# Editing a minibinder against a trafficking protein particle complex subunit

The starting design is a 93-residue minibinder that rests its first and fourth helices against a eukaryotic trafficking protein particle complex subunit. None of these binders has been made or tested, so every structure and outcome is a prediction.

Target sequence: MSLIGQGSNYYFVIVGKSDNPIFELEYTTKSTEKSSENRNLSQFIAHSSLDLIDESSFSANNSNMYLKVIDKFNEYYVTAFVCASSTVKFLLLHDANKIEDASLRAFFTDIYEIYCKFTLNTFYELHTPIRSSVFEKKALALAKKYLP

Starting binder: GYGRRLYKIYLEFDNASSSKERKEIVARTRKLADKLSKENGEPLDPKVEKLFEKFKKVKKVKKSHRNEFLEILYNMLKIVREGQRERKARASQ

Folding the sequences together gives this model.
């Protein structure tokens, strides 16, 4: 199966301190599959890598929040970004290593920025679901900008 | 880690060619689920208990049941992760 001819499917999730999903985004560059079937598997795969993220995040610091690809499940790669406190984790599930590392780093850096702004400007309680269409639109715009 | 082990079980289910194979996979998964629940001190979600009962009662376990099977595996992952968090909390005291 060729990933180039089918478009790319992405699953992005922000995970809180109790492994709870705070924000989820499904993004595809072309309409190819039904989201409900892929969503369950994407959720499972992303959460299956949390052990490795926790192990890697013990050594994380402000200069090393971007952990790169931390796990691979057949044709799926999990790329991670962990804030300095290691209590909130940002995960991207993607099909292949067609994405430049610089683009992945930029995506996570910009997502982290909008997340931080969101947590400072609202009545938002940390580690709870983000229920903001503005946040979702900004996240989607960043996905379109950096994820081919 | 347990994430990769559980993913391999999912692949066995998804790649199985018969209901008999899927039923055997579910039966082995039940044994693992019970073991993990005991070792980590966390009960299985009641919804997951009902899913295991459903898989025992249906005449055929089809590939289309894979999302329900993923719900089982997801609960097993949460059980292991909760046990790990509890052990880390005790180690920090």

The binder's L6, Y7, L70, L73, Y74 and L77 gather around F44, an aromatic residue on a target helix. Charged contacts flank this hydrophobic patch. The binder's R4 and R66 pair with target D71 and E37 respectively, R81 meets target D19, D51 and D54, and R85 also reaches D19. Each candidate is made from the running best, initially this design.

## 1. G3L

Binder G3, in helix 1, only grazes target F44, S48 and F73. Does G3L give better affinity than the starting design has? No, predicted affinity is far poorer.

The leucine lies against target S48 and D51, but binder Y74 loses its hydrogen bond to target H47. Adding bulk where glycine has no side chain may shift how the helices sit.

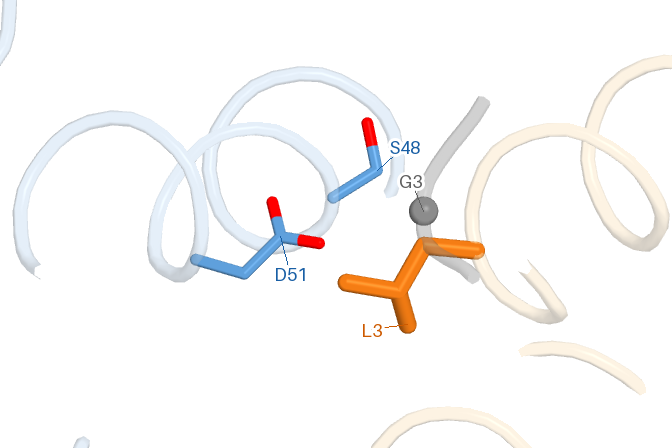
G3L, with the old residue in gray, the new one in orange, and target S48 and D51 in blue. Only one of the repeated predictions is pictured each time, with dashes for its possible hydrogen bonds; the text counts only contacts that most of the models share.

## 2. L70I

Binder L70, in helix 4, rests on target N40, L41 and F44. Is the binder worse after L70I? No, it is predicted to bind better, and L70I is carried forward.

Isoleucine touches the same residues, so the contacts alone don't explain the gain. It branches closer to the backbone, which may suit this surface.

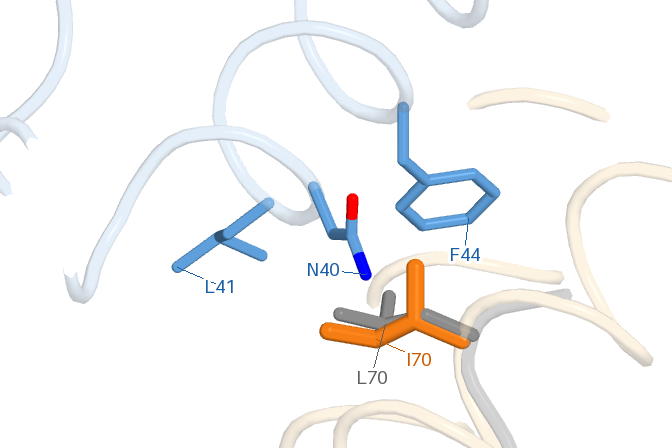
L70I beside target N40, L41 and F44.

## 3. R85K

Binder R85, in helix 4, touches target S18 and forms a salt bridge with D19 in the same loop. How does R85K stack up against the running best? It falls far behind in predicted binding.

No reliable bound arrangement emerges. Lysine keeps the charge, so this particular design may depend on arginine's longer reach or broader hydrogen bonding.

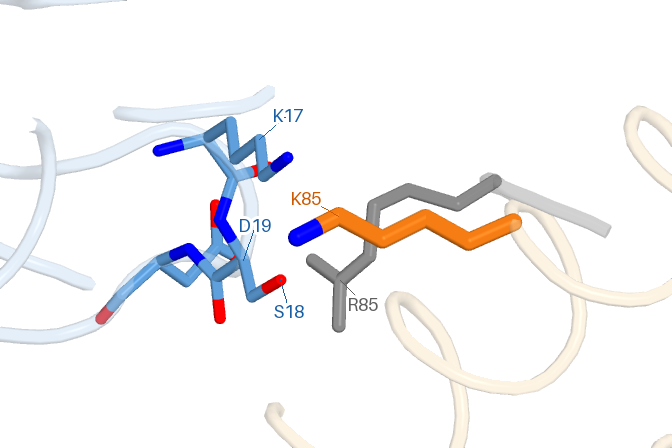
R85K laid onto the earlier design's pose, near target K17, S18 and D19.

## 4. I70Y/L77R

Binder I70 contacts target N40, L41 and F44, while binder L77 covers target F44, H47 and S48. Does I70Y/L77R improve affinity? No, computed affinity drops sharply.

The binder's position becomes uncertain. A bulky ring and a charge could each disturb the packing around target F44, though neither can be blamed alone.

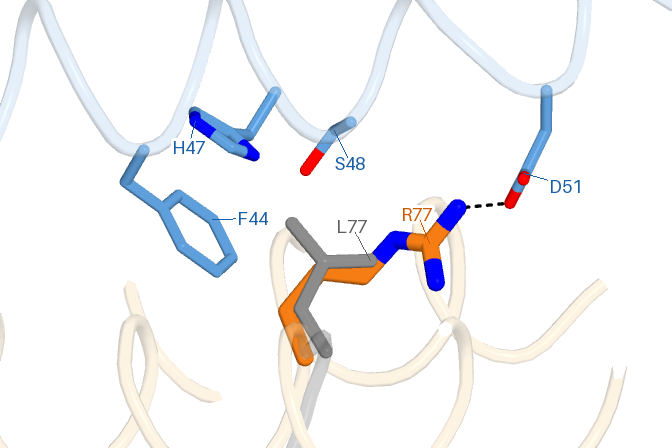
L77R with target F44, H47, S48 and D51.

## 5. Y7F/Y74H/R85K

In helix 1, binder Y7 meets target F44, I45 and F73. In helix 4, Y74 lies against target F44 and hydrogen-bonds to H47, while R85 holds target S18 and D19. Is binding worse after Y7F/Y74H/R85K? Yes, it is predicted to be much worse.

There is no dependable pose to inspect. R85K already hurts this design alone, so the result says little about the tyrosine edits.

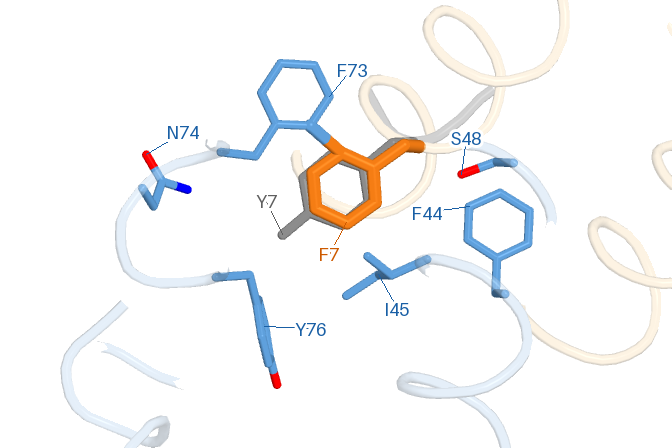
Y7F among target F44, I45, S48, F73, N74 and Y76.

## 6. Y74H

Binder Y74 sets its ring against target F44 and H47 and hydrogen-bonds to the latter. How does Y74H alone compare with the running best? Its modelled binding is far behind.

The binder cannot be placed with confidence. In this sequence context, histidine's smaller ring may be a poor substitute for tyrosine's.

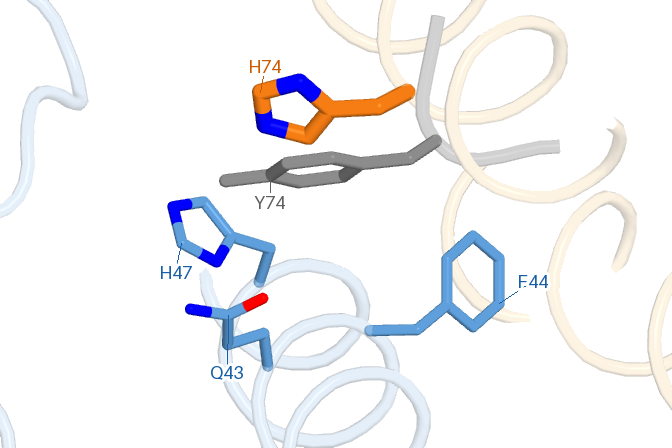
Y74H next to target Q43, F44 and H47.

## 7. Y7F/Y74H

Binder Y7 and Y74 both touch target F44, the former also reaching target I45 and F73 and the latter H47. Does Y7F/Y74H bring better affinity? No, expected affinity is much poorer.

Again the pose is unresolved. Y74H could account for the loss, and removing the hydroxyl from binder Y7 does not rescue it.

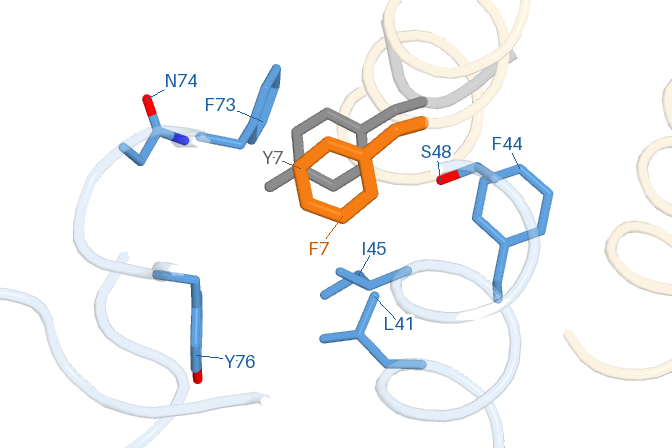
Y7F with target L41, F44, I45, S48, F73, N74 and Y76.

## 8. Q84R

Binder Q84, in helix 4, makes only faint contact with target D51. Is the binder worse after Q84R? No, it is predicted to bind about the same, and the edit is not kept.

Arginine forms a salt bridge with target D51. Such a pair may add little by itself, since both charges give up favorable contact with water.

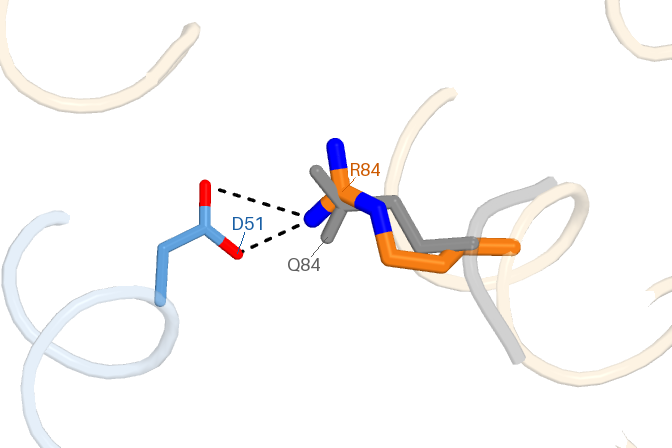
Q84R beside target D51.

## 9. R4Q/R81L

Binder R4, in helix 1, pairs with target D71 and hydrogen-bonds to the backbone of K72. Binder R81, in helix 4, touches target L50 and forms salt bridges with D19 and D54. Where does R4Q/R81L stand against the running best? Behind it in predicted binding.

Glutamine hydrogen-bonds to target D71 and the K72 backbone and touches F73, while leucine lies against target D19, L50 and D51. The backbone of binder Y2 gains a hydrogen bond to target D51. The lost salt bridges probably outweigh these contacts, although the edits cannot be separated.

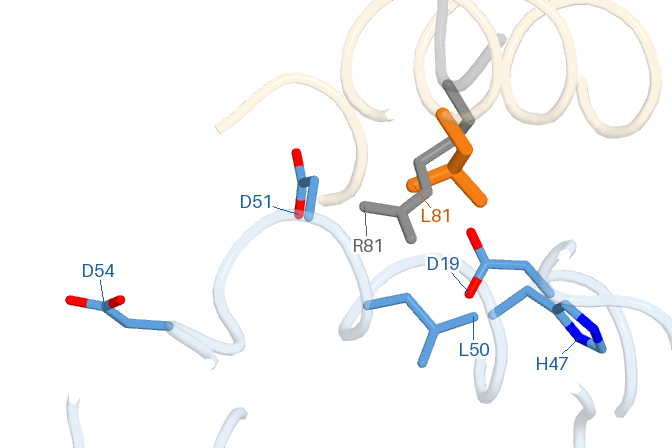
R81L among target D19, H47, L50, D51 and D54.

## 10. G3R/N67H/Y74K

Binder G3 skims target S48 and D51. In helix 4, binder N67 brushes target N40, and Y74 engages target F44 and H47. Does G3R/N67H/Y74K raise affinity? No, predicted affinity is far lower.

All three find partners on the target: arginine touches S48 and L52, histidine meets E37, and lysine touches F44 and hydrogen-bonds to Q43. Crowding at binder position 3, or the lost contact with target H47, may cost more than these supply.

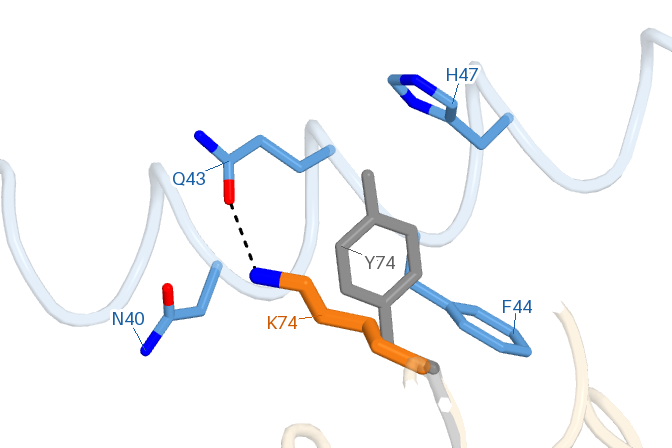
Y74K with target N40, Q43, F44 and H47.

## 11. K38R/R85K

Binder K38, in helix 2, has no consistent contact with the target, whereas R85 engages target S18 and D19. Does K38R/R85K make a worse binder? Yes, a far worse one in the prediction.

No clear pose emerges. The result resembles R85K alone, with no sign that K38R compensates.

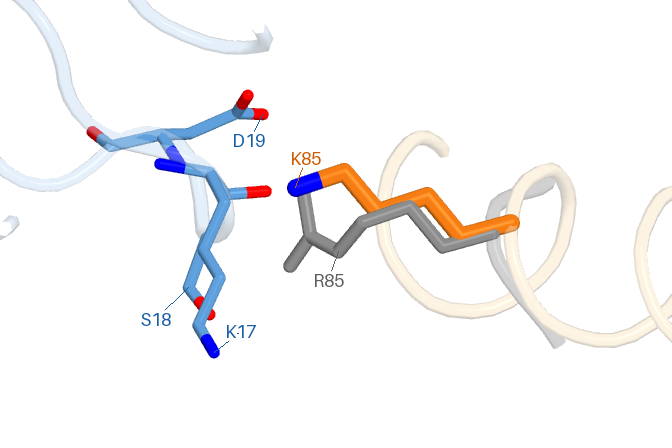
R85K superimposed on the earlier design's pose, with target K17, S18 and D19.

## 12. R4H/Y7F/E71Q

Binder R4 holds the target strand at D71 and K72, and binder Y7 meets target F44, I45 and F73. The binder's E71, in helix 4, has no regular partner. How does R4H/Y7F/E71Q stack up? It comes out ahead in predicted binding, and all three edits join L70I in the running best.

Histidine hydrogen-bonds to target D71 and rests against D71 and F73. Phenylalanine keeps tyrosine's partners and adds target N74, while glutamine just brushes target N40. A closer fit around target F73 is plausible, but no single edit can take the credit.

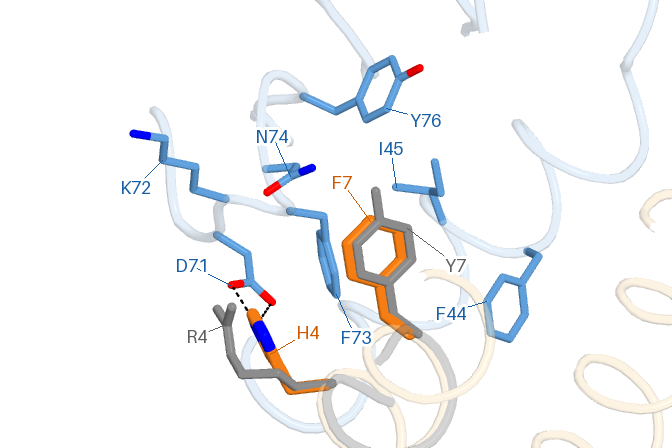
Y7F and R4H with target F44, I45, D71, K72, F73, N74 and Y76.

## 13. H4R/I70L/Q71E

Binder H4 touches target D71 and F73, I70 covers target N40, L41 and F44, and Q71 grazes target N40. Does restoring the original residues with H4R/I70L/Q71E improve affinity? No, computed affinity is far poorer.

The salt bridge to target D71 returns, but leucine misses target L41 and binder F7 loses target N74. This candidate is simply the starting design plus Y7F, which suggests that phenylalanine is not enough alone.

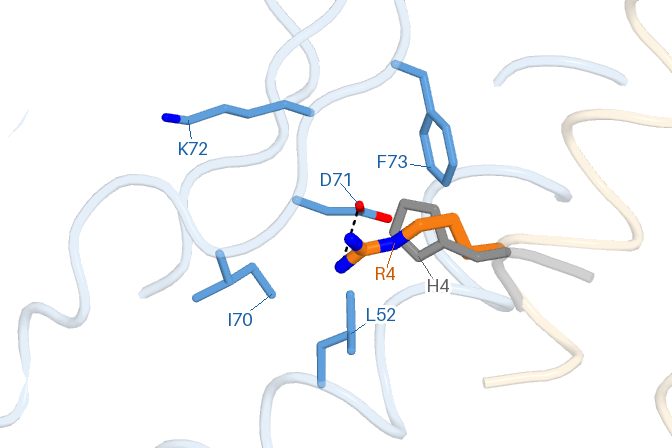
H4R beside target L52, I70, D71, K72 and F73.

## 14. R85K

Binder R85 now hydrogen-bonds to the backbone of target S18, besides touching that residue and pairing with D19. Is this running best a worse binder after R85K? No, predicted binding is about the same, and arginine stays.

Lysine keeps the salt bridge, and binder N67, Y74 and K78 gain contacts with target E37, Q43 and H47 respectively. The same edit is very costly in candidate 3, so R4H/Y7F/E71Q may make the interface less dependent on this arginine.

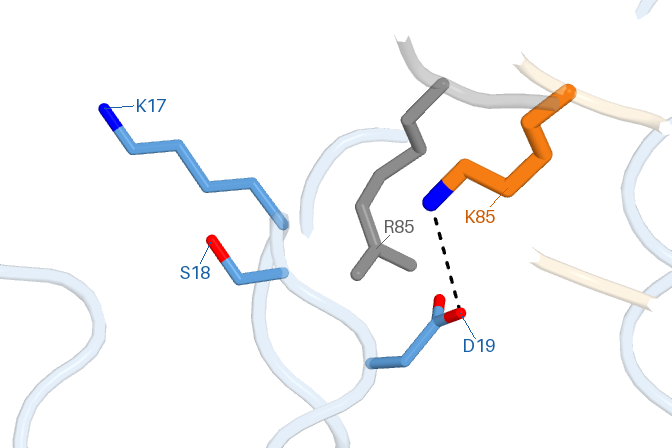
R85K near target K17, S18 and D19.

## 15. G3L/L11S/R81Y

In helix 1, binder G3 lightly touches target S48, D51 and F73, and L11 rests on target N74. Binder R81 pairs with target D19, D51 and D54. How does G3L/L11S/R81Y compare? It trails far behind in predicted binding.

With no trustworthy pose, the cause is open. Added bulk at position 3, reduced packing at 11 and the lost charge at 81 could all contribute.

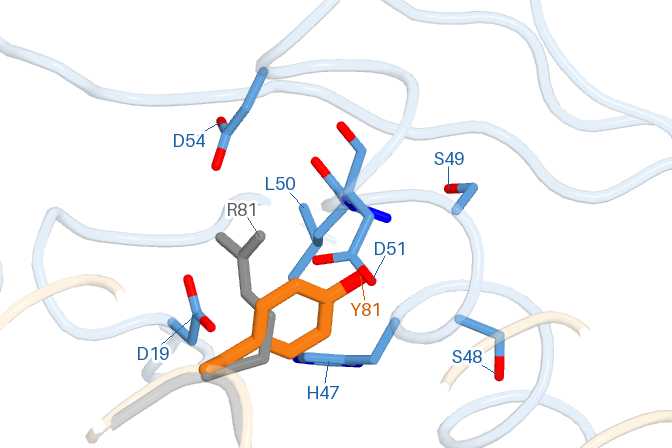
R81Y laid onto the earlier design's pose, among target D19, H47, S48, S49, L50, D51 and D54.

## 16. H4R/L6F

Binder H4 sits against target D71 and F73, and nearby L6 touches target F44. Does H4R/L6F give better affinity? No, modelled affinity is much poorer.

The binder has no convincing placement. A larger ring might crowd target F44, but H4R also appears in the unfavorable candidate 13, and either edit could be responsible.

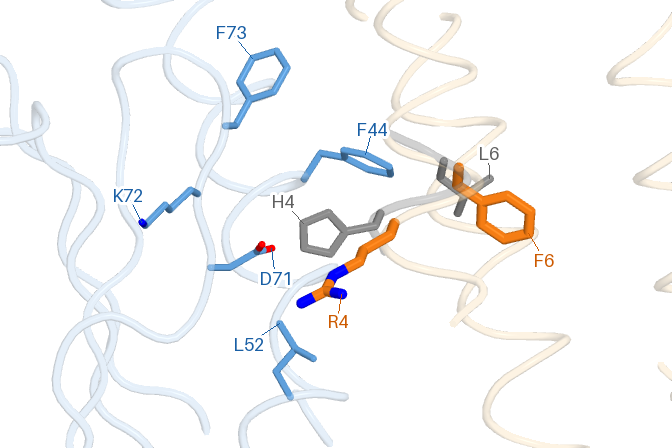
H4R and L6F with target F44, L52, D71, K72 and F73.

## 17. Y74H/Q84R

Binder Y74 now lies against target F44 and H47 without its earlier hydrogen bond, and binder Q84 scarcely reaches target D51. Is the binder worse after Y74H/Q84R? No, it is predicted to bind better, and both edits are kept.

Histidine touches target Q43, F44 and H47 and hydrogen-bonds to H47, while arginine forms a salt bridge with target D51. Binder L73 loses contact with target F44. Neither edit helps alone in the earlier design, so the gain may depend on their pairing, on R4H/Y7F/E71Q, or on both.

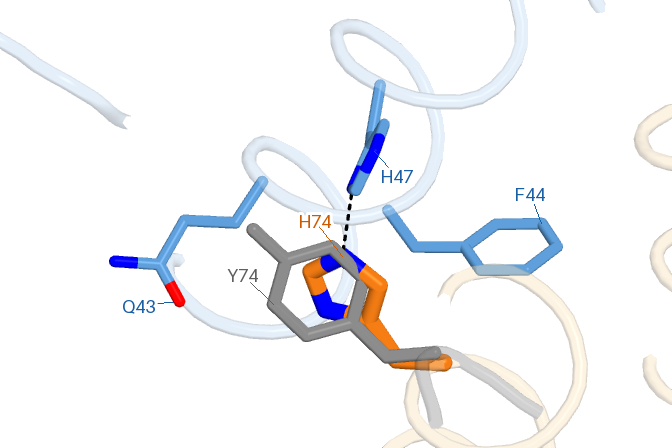
Y74H against target Q43, F44 and H47.

## What this target wants from a binder

The best design is candidate 17, which carries R4H/Y7F/L70I/E71Q/Y74H/Q84R. It is predicted to bind far better than the start, with a confidently modelled interface.

Final binder: GYGHRLFKIYLEFDNASSSKERKEIVARTRKLADKLSKENGEPLDPKVEKLFEKFKKVKKVKKSHRNEFIQILHNMLKIVREGRRERKARASQ

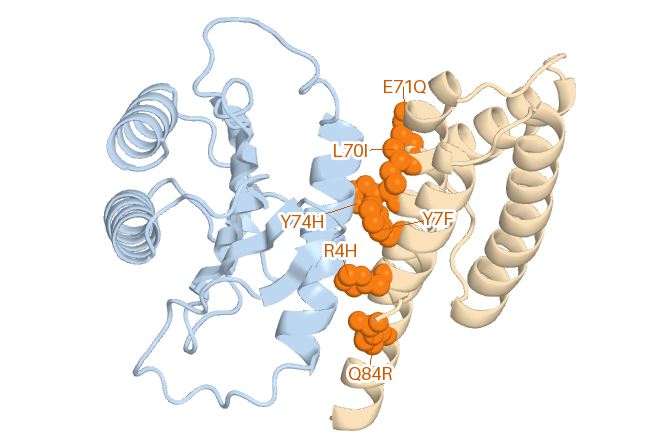
The final complex, with the target in pale blue, the binder in pale orange and side chains that differ from the start as orange spheres.

The predictions favor a closely fitted hydrophobic patch around target F44, supplied by binder L6, F7, I70 and L77, with Y10 covering target L41. Isoleucine over leucine at position 70 is the only gain traced to a single edit. Beside this patch, the favored design uses rings that both pack and hydrogen-bond: binder H4 at target D71 and F73, and binder H74 at target H47.

They also favor positive charge facing target D19, D51 and D54, provided by binder R81, R84 and R85. Binder position 3 is best left as glycine, where the backbone, along with that of Y2, hydrogen-bonds to target D51.

The predictions argue against bulk at binder position 3. Larger rings at 6 or 70, a charge at 77 and an uncharged residue at 81 also look risky, though each appears only alongside other edits. Positions 74 and 85 depend on context: histidine and lysine, respectively, are very costly to predicted binding in one design and acceptable in another, so either needs judging alongside the rest of the interface.